# Fitting a nanobody to a Streptacidiphilus protein

A methionine stands out at this site, an oily side chain among many charged ones on a largely helical surface. It belongs to the target, a nuclear transport factor 2 family protein from Streptacidiphilus, possibly one domain of it. All structures and outcomes here are computed, and none is confirmed by experiment.

Target: MNTNTTEISRNVVEAYIEALSSGRIDDAKAMFAEDATWTLGGDLPMSGTWHGRKGIFEDFLGLAFGRLDATTVALNTTNLVAVGDTVVVEWTSDATARDGGHYHQQCAGFFIVRDGLIAAVREYFDTDHARRVLFAA

Starting nanobody: QVQLQESGGGLVQAGGSLRLSCAASGIIIEVNIMAWYRQTPGKQRERIAIITIGGVTDYVDSVKGRFTISRDDAKNTMYLQMNSLIPEDTAVYYCNLAKYRLGKREEFWGRGTQVTVSS

The predicted pose of the binder on its target:
């Protein structure tokens, strides 16, 4: 396994995380391939695969943050492991939901890096918590 | 020890061109994000161009179309091709390398190179 490949993969994902956390959305987008995918596991209304930078950063993230008070969102990386083209990240997401409930999520994601760009993300979290706090009828 | 060394600055007439170089030692640029900044007297340092690990570039509006950031990973060197220079481009130009670990940003800077554009 090429040691540069692992270091590139880690650094791309780390740069994405920092840019997103700092509100530098254009820098965060630049870490993704144009045709990248983001897949959210489970059976939520927003579960499934979102395509391209627009699908990910406008459609998927827009739906998620639209149910939260975006000014309260806190993302904290708790673990990161990189091997070859794969980076696995664990993080927490804390926010106030738009109806006032507390959203506290524990997430894991597989980031696949190709040619120095994030090509695919597969994300998993507590869908029961998300359904109860964000999608309750 | 990480060192970034700019070269290629100087005096140029308006409309002219310069190519800046940033040679890195003690760190591999291939696996890091690189940028050019500039600073005029009395102003804060401004990022004018960035190149990502995957080769995506972006520029501030005032230089877009005139400046091109690039890098040669084999030579461990970043470049800024500056065309159609105007007196407003007069500044000290700095090479920047950013590393990220667990939400922390560590930056390395060159000493800068002066570019002066005469009218």
């Amino acid at each position: 396994m090429n040691t540069n490949t692992t270091e590139i993969s880690r650094n791309v994902v780390e740069a994405y995380i920092e840019a997103l956390s700092s509100g530098r959305i254009d820098d965060a987008k630049a870490m993704f391939a144009e045709d990248a995918t983001w897949t959210l596991g489970g059976d939520l209304p927003m579960s499934g695969t979102w395509h391209g930078r627009k699908g990910i950063f406008e459609d998927f993230l827009g739906l998620a943050f639209g149910r939260l008070d975006a000014t309260t969102v806190a993302l904290n990386t708790t673990n990161l492991v990189a091997v070859g083209d794969t980076v696995v990240v664990e993080w927490t997401s804390d926010a106030t939901a738009r109806d006032g409930g507390h959203y506290h999520q524990q997430c894991a994601g597989f980031f696949i890096v190709r040619d120095g760009l994030i090509a695919a993300v597969r994300e998993y979290f507590d869908t029961d918590h998300a359904r109860r706090v964000l999608f309750a009828a | 020890q990480v060192q970034l060394q700019e070269s290629g600055g100087g005096l140029v007439q308006a409309g002219g061109s310069l190519r800046l170089s940033c040679a890195a030692s003690g760190i591999i640029i291939e696996v890091n994000i690189m940028a050019w900044y500039r600073q005029t007297p009395g102003k804060q340092r401004e990022r004018i161009a960035i190149i990502t690990i995957g080769g995506v570039t972006d520029y501030v509006d005032s230089v877009k179309g005139r400046f091109t950031i690039s890098r040669d990973d084999a030579k461990n060197t970043m470049y800024l091709q500056m065309n159609s220079l105007i007196p407003e481009d007069t500044a000290v130009y700095y090479c920047n390398l950013a590393k990220y670990r667990l939400g922390k940003r560590e930056e390395f800077w060159g000493r800068g190179t002066q570019v002066t554009v005469s009218s």

Numbering runs sequentially along each chain, without an antibody scheme. Every replacement is in the binder, whose three binding loops are CDR1, CDR2 and CDR3. Each candidate is built on and compared with the reference, the best design so far.

## 1. Val31, Gly54 and Arg101

Is the combined effect of Val31 to Lys, Gly54 to Arg and Arg101 to Gln on affinity positive, negative or null?

Prediction: Strongly negative. No reliable complex emerges. In the reference, Val31 rests against target Glu7 and Ile8, Gly54 hydrogen-bonds backbone to backbone with target Gly116, and Arg101 hydrogen-bonds to target Asn11. All three loops change at once, so the cause is unresolved.

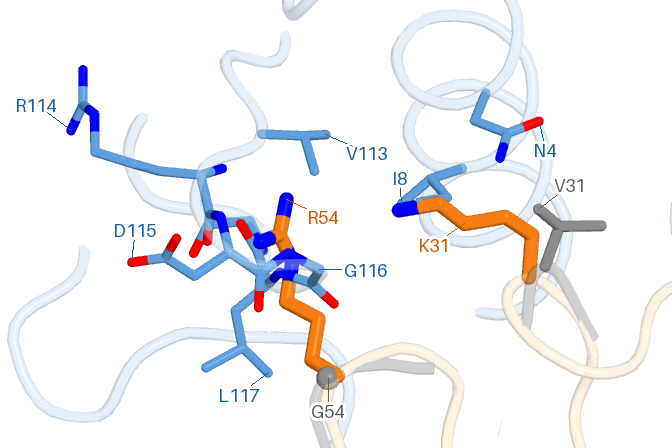
Gly54 to Arg and Val31 to Lys, laid onto the reference pose near target Ile8 and Gly116, with old side chains gray, new ones orange and target residues blue. In every panel, a dashed line is a polar contact in that particular model; the text follows the consensus of the predictions, so the two can differ.

## 2. Ile53

True or false: Ile53 to Gln strengthens binding.

Prediction: False; binding gets much weaker. Ile53 in CDR2 nestles against target Ile8, Asn11 and Val12. With glutamine the pose becomes uncertain, probably because a polar amide suits this mostly greasy patch poorly.

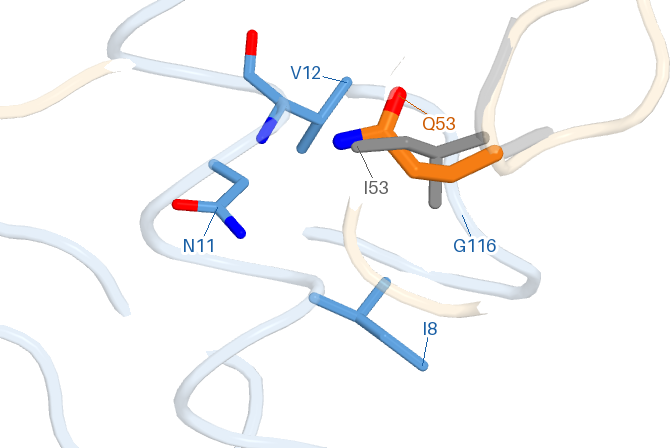
Ile53 to Gln beside target Ile8, Asn11 and Val12.

## 3. Val31

Should Val31 to Lys alone bind worse than the reference?

Prediction: Yes, far worse. Valine sits against target Glu7 and Ile8 while its backbone bonds to target Asn11. A long, charged lysine seems ill suited there despite the nearby glutamate, and is enough by itself to unsettle the pose.

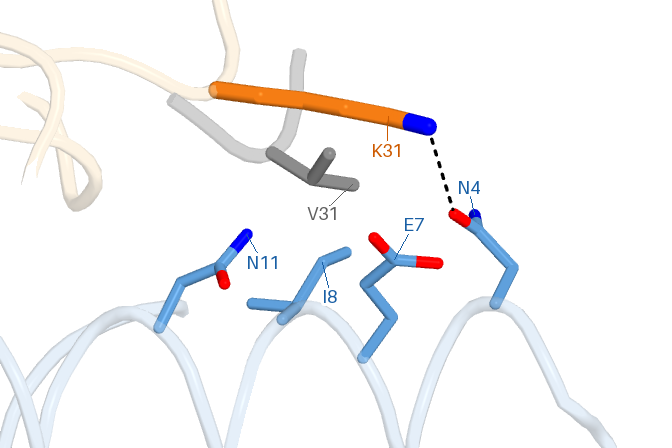
Val31 to Lys beside target Glu7, Ile8 and Asn11.

## 4. Thr52, Val56 and Leu102

Would Thr52 to Arg, Val56 to Ile and Leu102 to Pro be a gain or a loss for binding?

Prediction: A large loss. The model cannot place the binder with confidence. Thr52 had touched target Met31, Val56 target Ala30, and the Leu102 backbone had bonded to target Glu14. Arginine brings charge beside methionine, and proline lacks a backbone NH, but neither is tested separately.

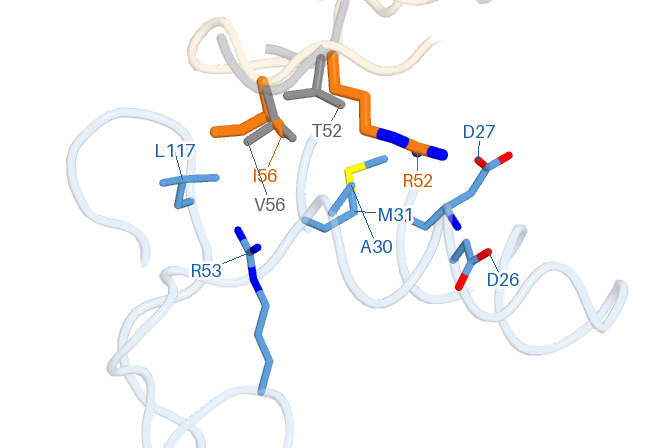
Thr52 to Arg and Val56 to Ile, laid onto the reference pose near target Ala30 and Met31.

## 5. Tyr100

True or false: with Tyr100 to His, the binder no longer binds as well.

Prediction: True, by a wide margin. Tyr100 in CDR3 lies across target Glu14, Ala15 and Glu18. Histidine yields no dependable pose, perhaps because its smaller, more polar ring covers this helix less well.

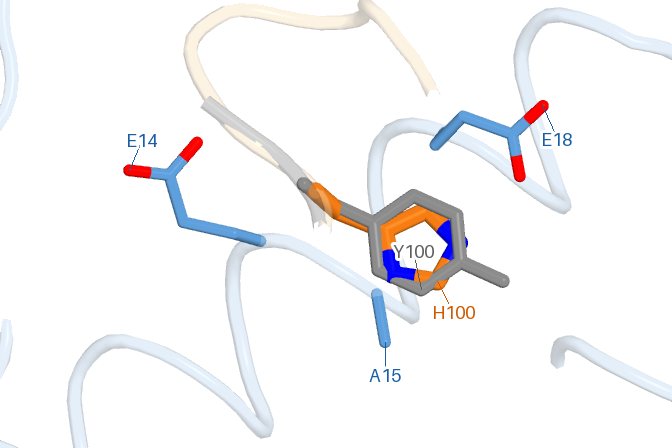
Tyr100 to His beside target Glu14, Ala15 and Glu18.

## 6. Arg105

For binding, is Arg105 to Lys an upgrade or a downgrade?

Prediction: An upgrade. Arg105 in CDR3 sits near target Arg24, a like charge. Lysine is also positive but makes no lasting target contact, which plausibly eases the repulsion. This candidate becomes the reference.

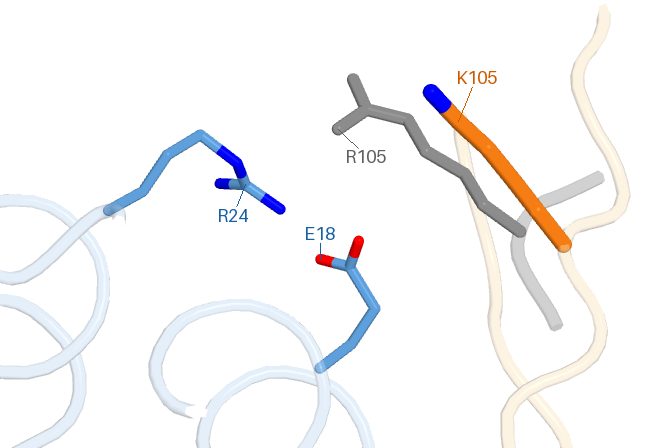
Arg105 to Lys near target Glu18 and Arg24.

## 7. Ile28, Val31 and Lys105

What effect do Ile28 to Asp, Val31 to Leu and Lys105 to Leu have on affinity?

Prediction: Negative. Position 28 stays off the target, Leu31 keeps most of valine's contacts but loses target Asn4, and Leu105 grazes target Glu18. Elsewhere, binder Leu102 reaches target Leu80, but Ile53 leaves target Ile8 and Arg101 leaves target Arg10 and Asn11. Those losses may explain the decline, though no single replacement can be blamed.

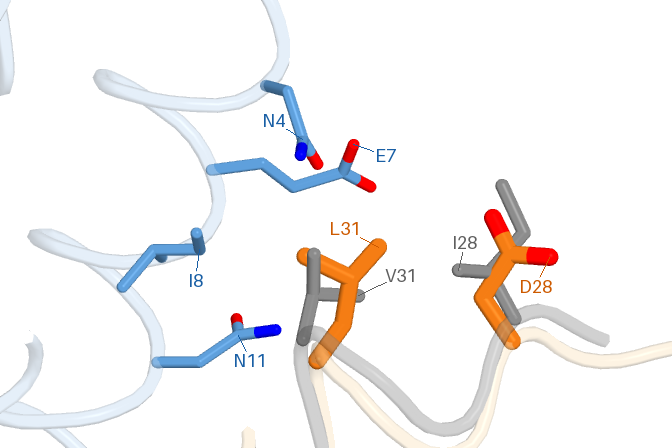
Val31 to Leu and Ile28 to Asp, with target Asn4, Glu7, Ile8 and Asn11.

## 8. Glu30, Ile33 and Glu107

True or false: Glu30 to Arg, Ile33 to Phe and Glu107 to His strengthen binding.

Prediction: False; binding falls sharply. No convincing pose remains. In the reference, Glu30 hydrogen-bonds to target Asn4, Ile33 meets target Met31, and Glu107 has no regular partner. Reversed charge or added bulk in CDR1 could be responsible.

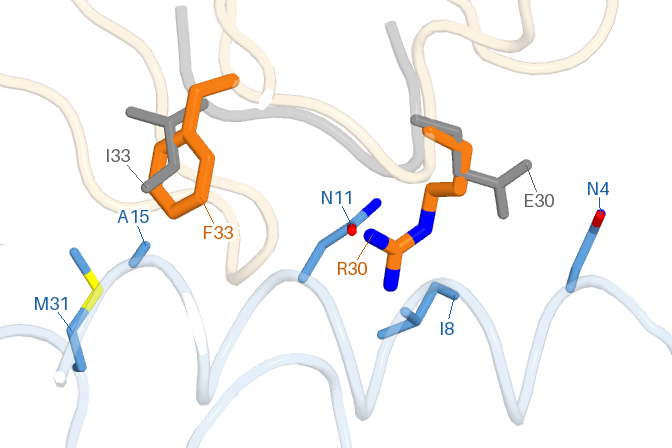
Ile33 to Phe and Glu30 to Arg near target Asn4 and Met31.

## 9. Asp58

Should Asp58 to Asn bind worse than the reference?

Prediction: No, better. Asp58 in CDR2 faces the like charge of target Asp26. Asparagine, similar in shape but neutral, hydrogen-bonds to the Asp26 backbone and to target Asp27, apparently turning repulsion into attraction. It is carried forward.

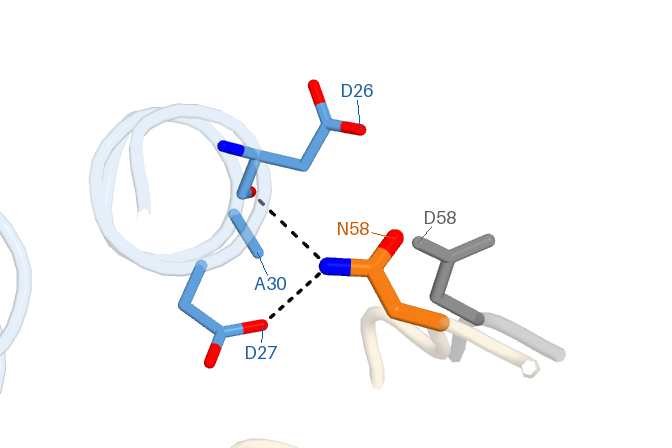
Asp58 to Asn beside target Asp26 and Asp27.

## 10. Val56

Would Val56 to Thr be a gain or a loss?

Prediction: Neither. Threonine keeps valine's contact with target Ala30 and adds a hydrogen bond to its backbone. That bond may only repay the cost of taking a hydroxyl out of water. The reference stands.

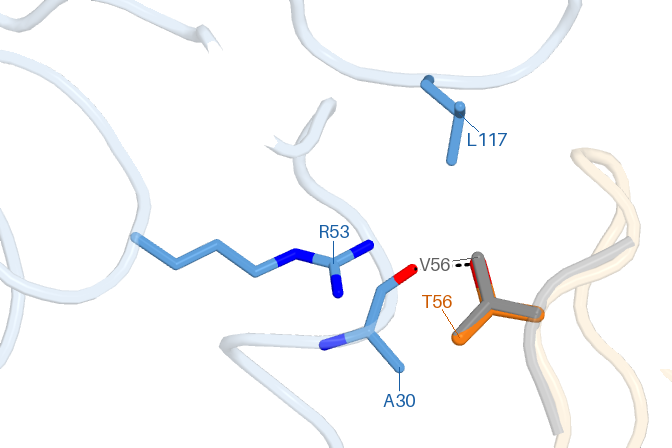
Val56 to Thr beside target Ala30.

## 11. Met34

True or false: Met34 to Ala leaves the binder less able to bind.

Prediction: True, much less. The pose turns unreliable, yet Met34 in CDR1 has no consistent target contact, so the contacts do not explain this result.

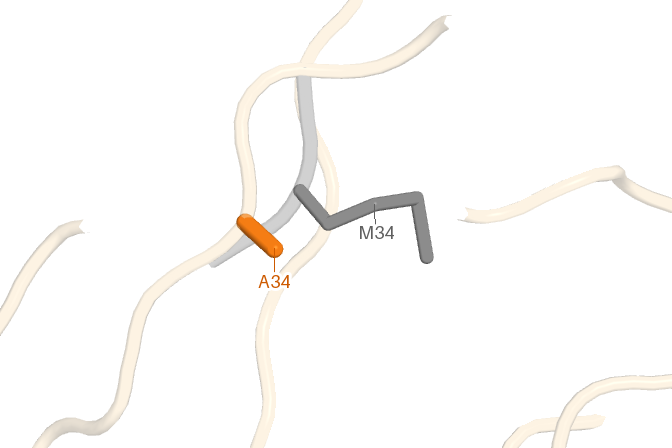
Met34 to Ala, with no target residue close enough to draw.

## 12. Gly103

Is Gly103 to Ser an upgrade or a downgrade?

Prediction: A sideways move. Neither residue engages the target steadily, and CDR3 seems to have room for a small side chain here. Glycine stays.

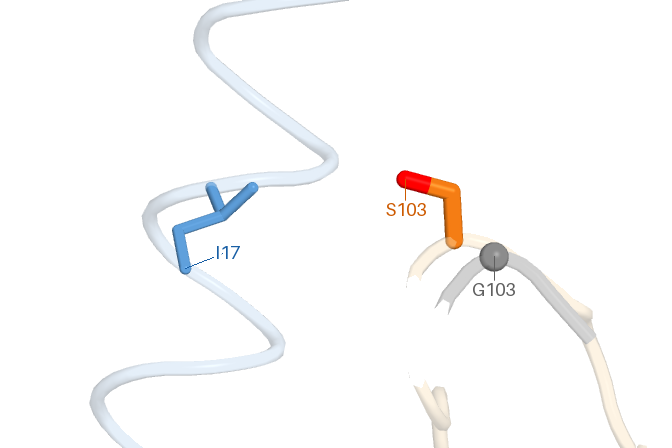
Gly103 to Ser with target Ile17.

## 13. Arg101

Is the effect of Arg101 to Thr positive, negative or null?

Prediction: Negative. Despite their like charges, Arg101 lies against target Arg10, while forming a salt bridge with target Glu7 and a hydrogen bond to target Asn11. Threonine, likely too short to bridge these partners, only brushes target Glu14. Binder Lys99 also loses its salt bridge to Glu7.

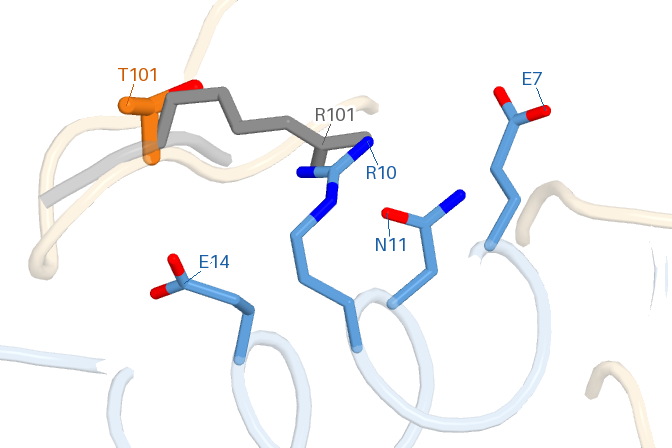
Arg101 to Thr near target Glu7, Arg10, Asn11 and Glu14.

## 14. Glu30, Asn32 and Leu102

True or false: Glu30 to Phe, Asn32 to Lys and Leu102 to Val improve binding.

Prediction: False; it gets far weaker. The binder finds no settled position. Phenylalanine cannot reproduce Glu30's bond to target Asn4, lysine adds charge where Asn32 skims target Asn11, and branched valine might disturb the backbone bond to target Glu14. Their shares cannot be separated.

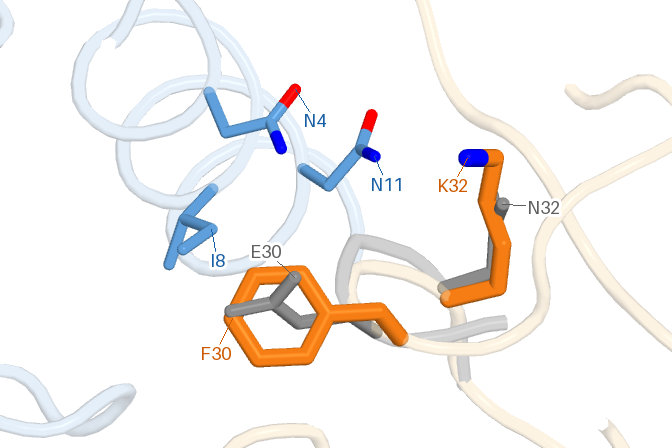
Glu30 to Phe and Asn32 to Lys near target Asn4 and Asn11.

## 15. Tyr100

Should Tyr100 to Lys bind worse than the reference?

Prediction: Yes, far worse. Lysine keeps tyrosine's contact with target Glu18 and adds a salt bridge, but binder Leu102 loses its backbone bond to target Glu14. Taken with the histidine result, this suggests that tyrosine's broad ring matters more than charge pairing.

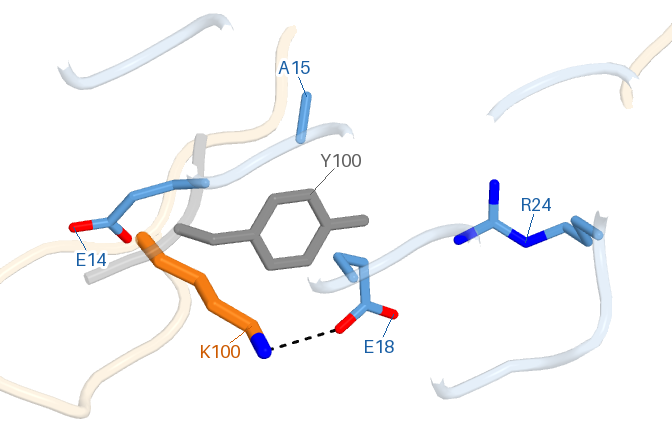
Tyr100 to Lys beside target Glu14, Ala15 and Glu18.

## 16. Val31, Ile53 and Lys105

Would Val31 to Leu, Ile53 to Pro and Lys105 to Arg be a gain or a loss?

Prediction: A heavy loss. No trustworthy pose forms. Leucine enlarges a side chain next to target Ile8, proline constrains CDR2 where isoleucine covered target Ile8 and Val12, and arginine may restore the repulsion with target Arg24. Any of these could contribute.

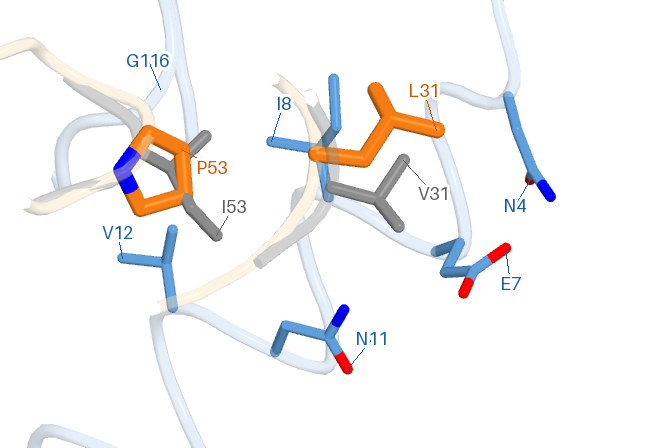
Val31 to Leu and Ile53 to Pro near target Ile8, Asn11 and Val12.

## 17. Ile33, Gly54 and Asn58

True or false: Ile33 to Leu, Gly54 to Ala and Asn58 to Arg weaken binding.

Prediction: True, greatly. Leu33 touches target Ala15 as well as Met31, and Arg58 trades hydrogen bonds for salt bridges with target Asp26 and Asp27. Ala54 presses on target Gly116 and Leu117 without glycine's backbone bond. Binder Leu102 gains target Asn79, but Glu30 loses target Asn4, and Thr52 and Val56 lose target Ala30. CDR2 may be displaced, though by which replacement is unclear.

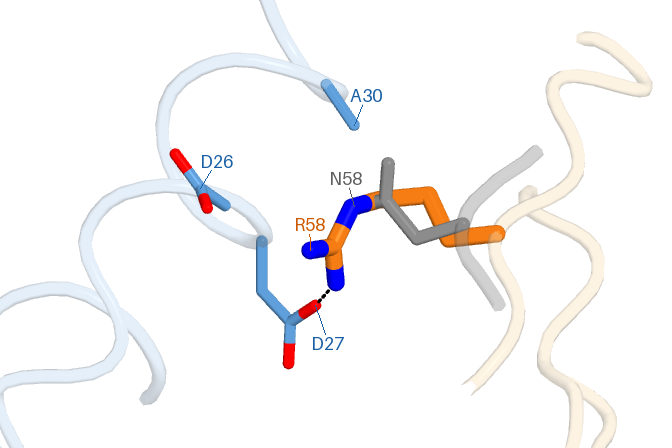
Asn58 to Arg beside target Asp26, Asp27 and Ala30.

## 18. Met34, Thr52 and Val56

Together, are Met34 to Ala, Thr52 to Phe and Val56 to Thr an upgrade or a downgrade?

Prediction: An upgrade. Phe52 extends threonine's contacts with target Ala30 and Met31 to Asp27, Thr56 bonds to the Ala30 backbone, and Ala34 stays off the target. Binder Ile33 shifts from target Met31 to Ala15, Tyr100 gains a hydrogen bond to target Glu18, and Arg101 a salt bridge with target Glu14, while CDR1 releases target Asn4.

An aromatic ring suits methionine, but Phe52 is never tested alone. Since Ala34 alone is predicted to harm binding badly and Thr56 to change little, the gain belongs to the combination. All three are kept.

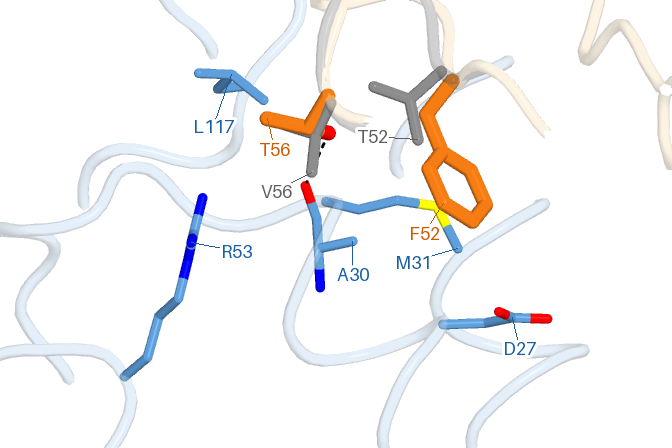
Thr52 to Phe and Val56 to Thr beside target Asp27, Ala30 and Met31.

## What this target wants

The best design carries Met34 to Ala, Thr52 to Phe, Val56 to Thr, Asp58 to Asn and Arg105 to Lys. It has a confidently modelled interface and is predicted to bind far better than the start.

Final nanobody: QVQLQESGGGLVQAGGSLRLSCAASGIIIEVNIAAWYRQTPGKQRERIAIIFIGGTTNYVDSVKGRFTISRDDAKNTMYLQMNSLIPEDTAVYYCNLAKYRLGKKEEFWGRGTQVTVSS

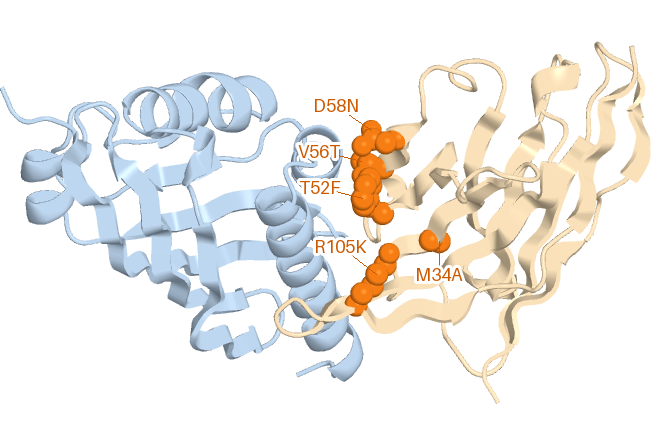
The final complex, with the target pale blue, the binder pale orange and side chains that differ from the start as orange spheres.

Along the target helix from Glu7 to Glu18, the predictions favor compact hydrophobic side chains at binder positions 31 and 53, tyrosine at 100, and a long, hydrogen-bonding arginine at 101. Backbone bonds from binder Val31, Gly54 and Leu102 accompany them.

Around target Asp26 to Met31, they favor neutral asparagine at 58 and accept valine or threonine at 56, while binder Arg47 pairs with target Asp27. Phenylalanine at 52 and alanine at 34 have support only together with Thr56.

They argue against lysine at 31, glutamine at 53, aspartate at 58, arginine at 105, and giving up Tyr100 or Arg101. Added salt bridges alone do not secure better predicted binding when packing or backbone bonds are lost.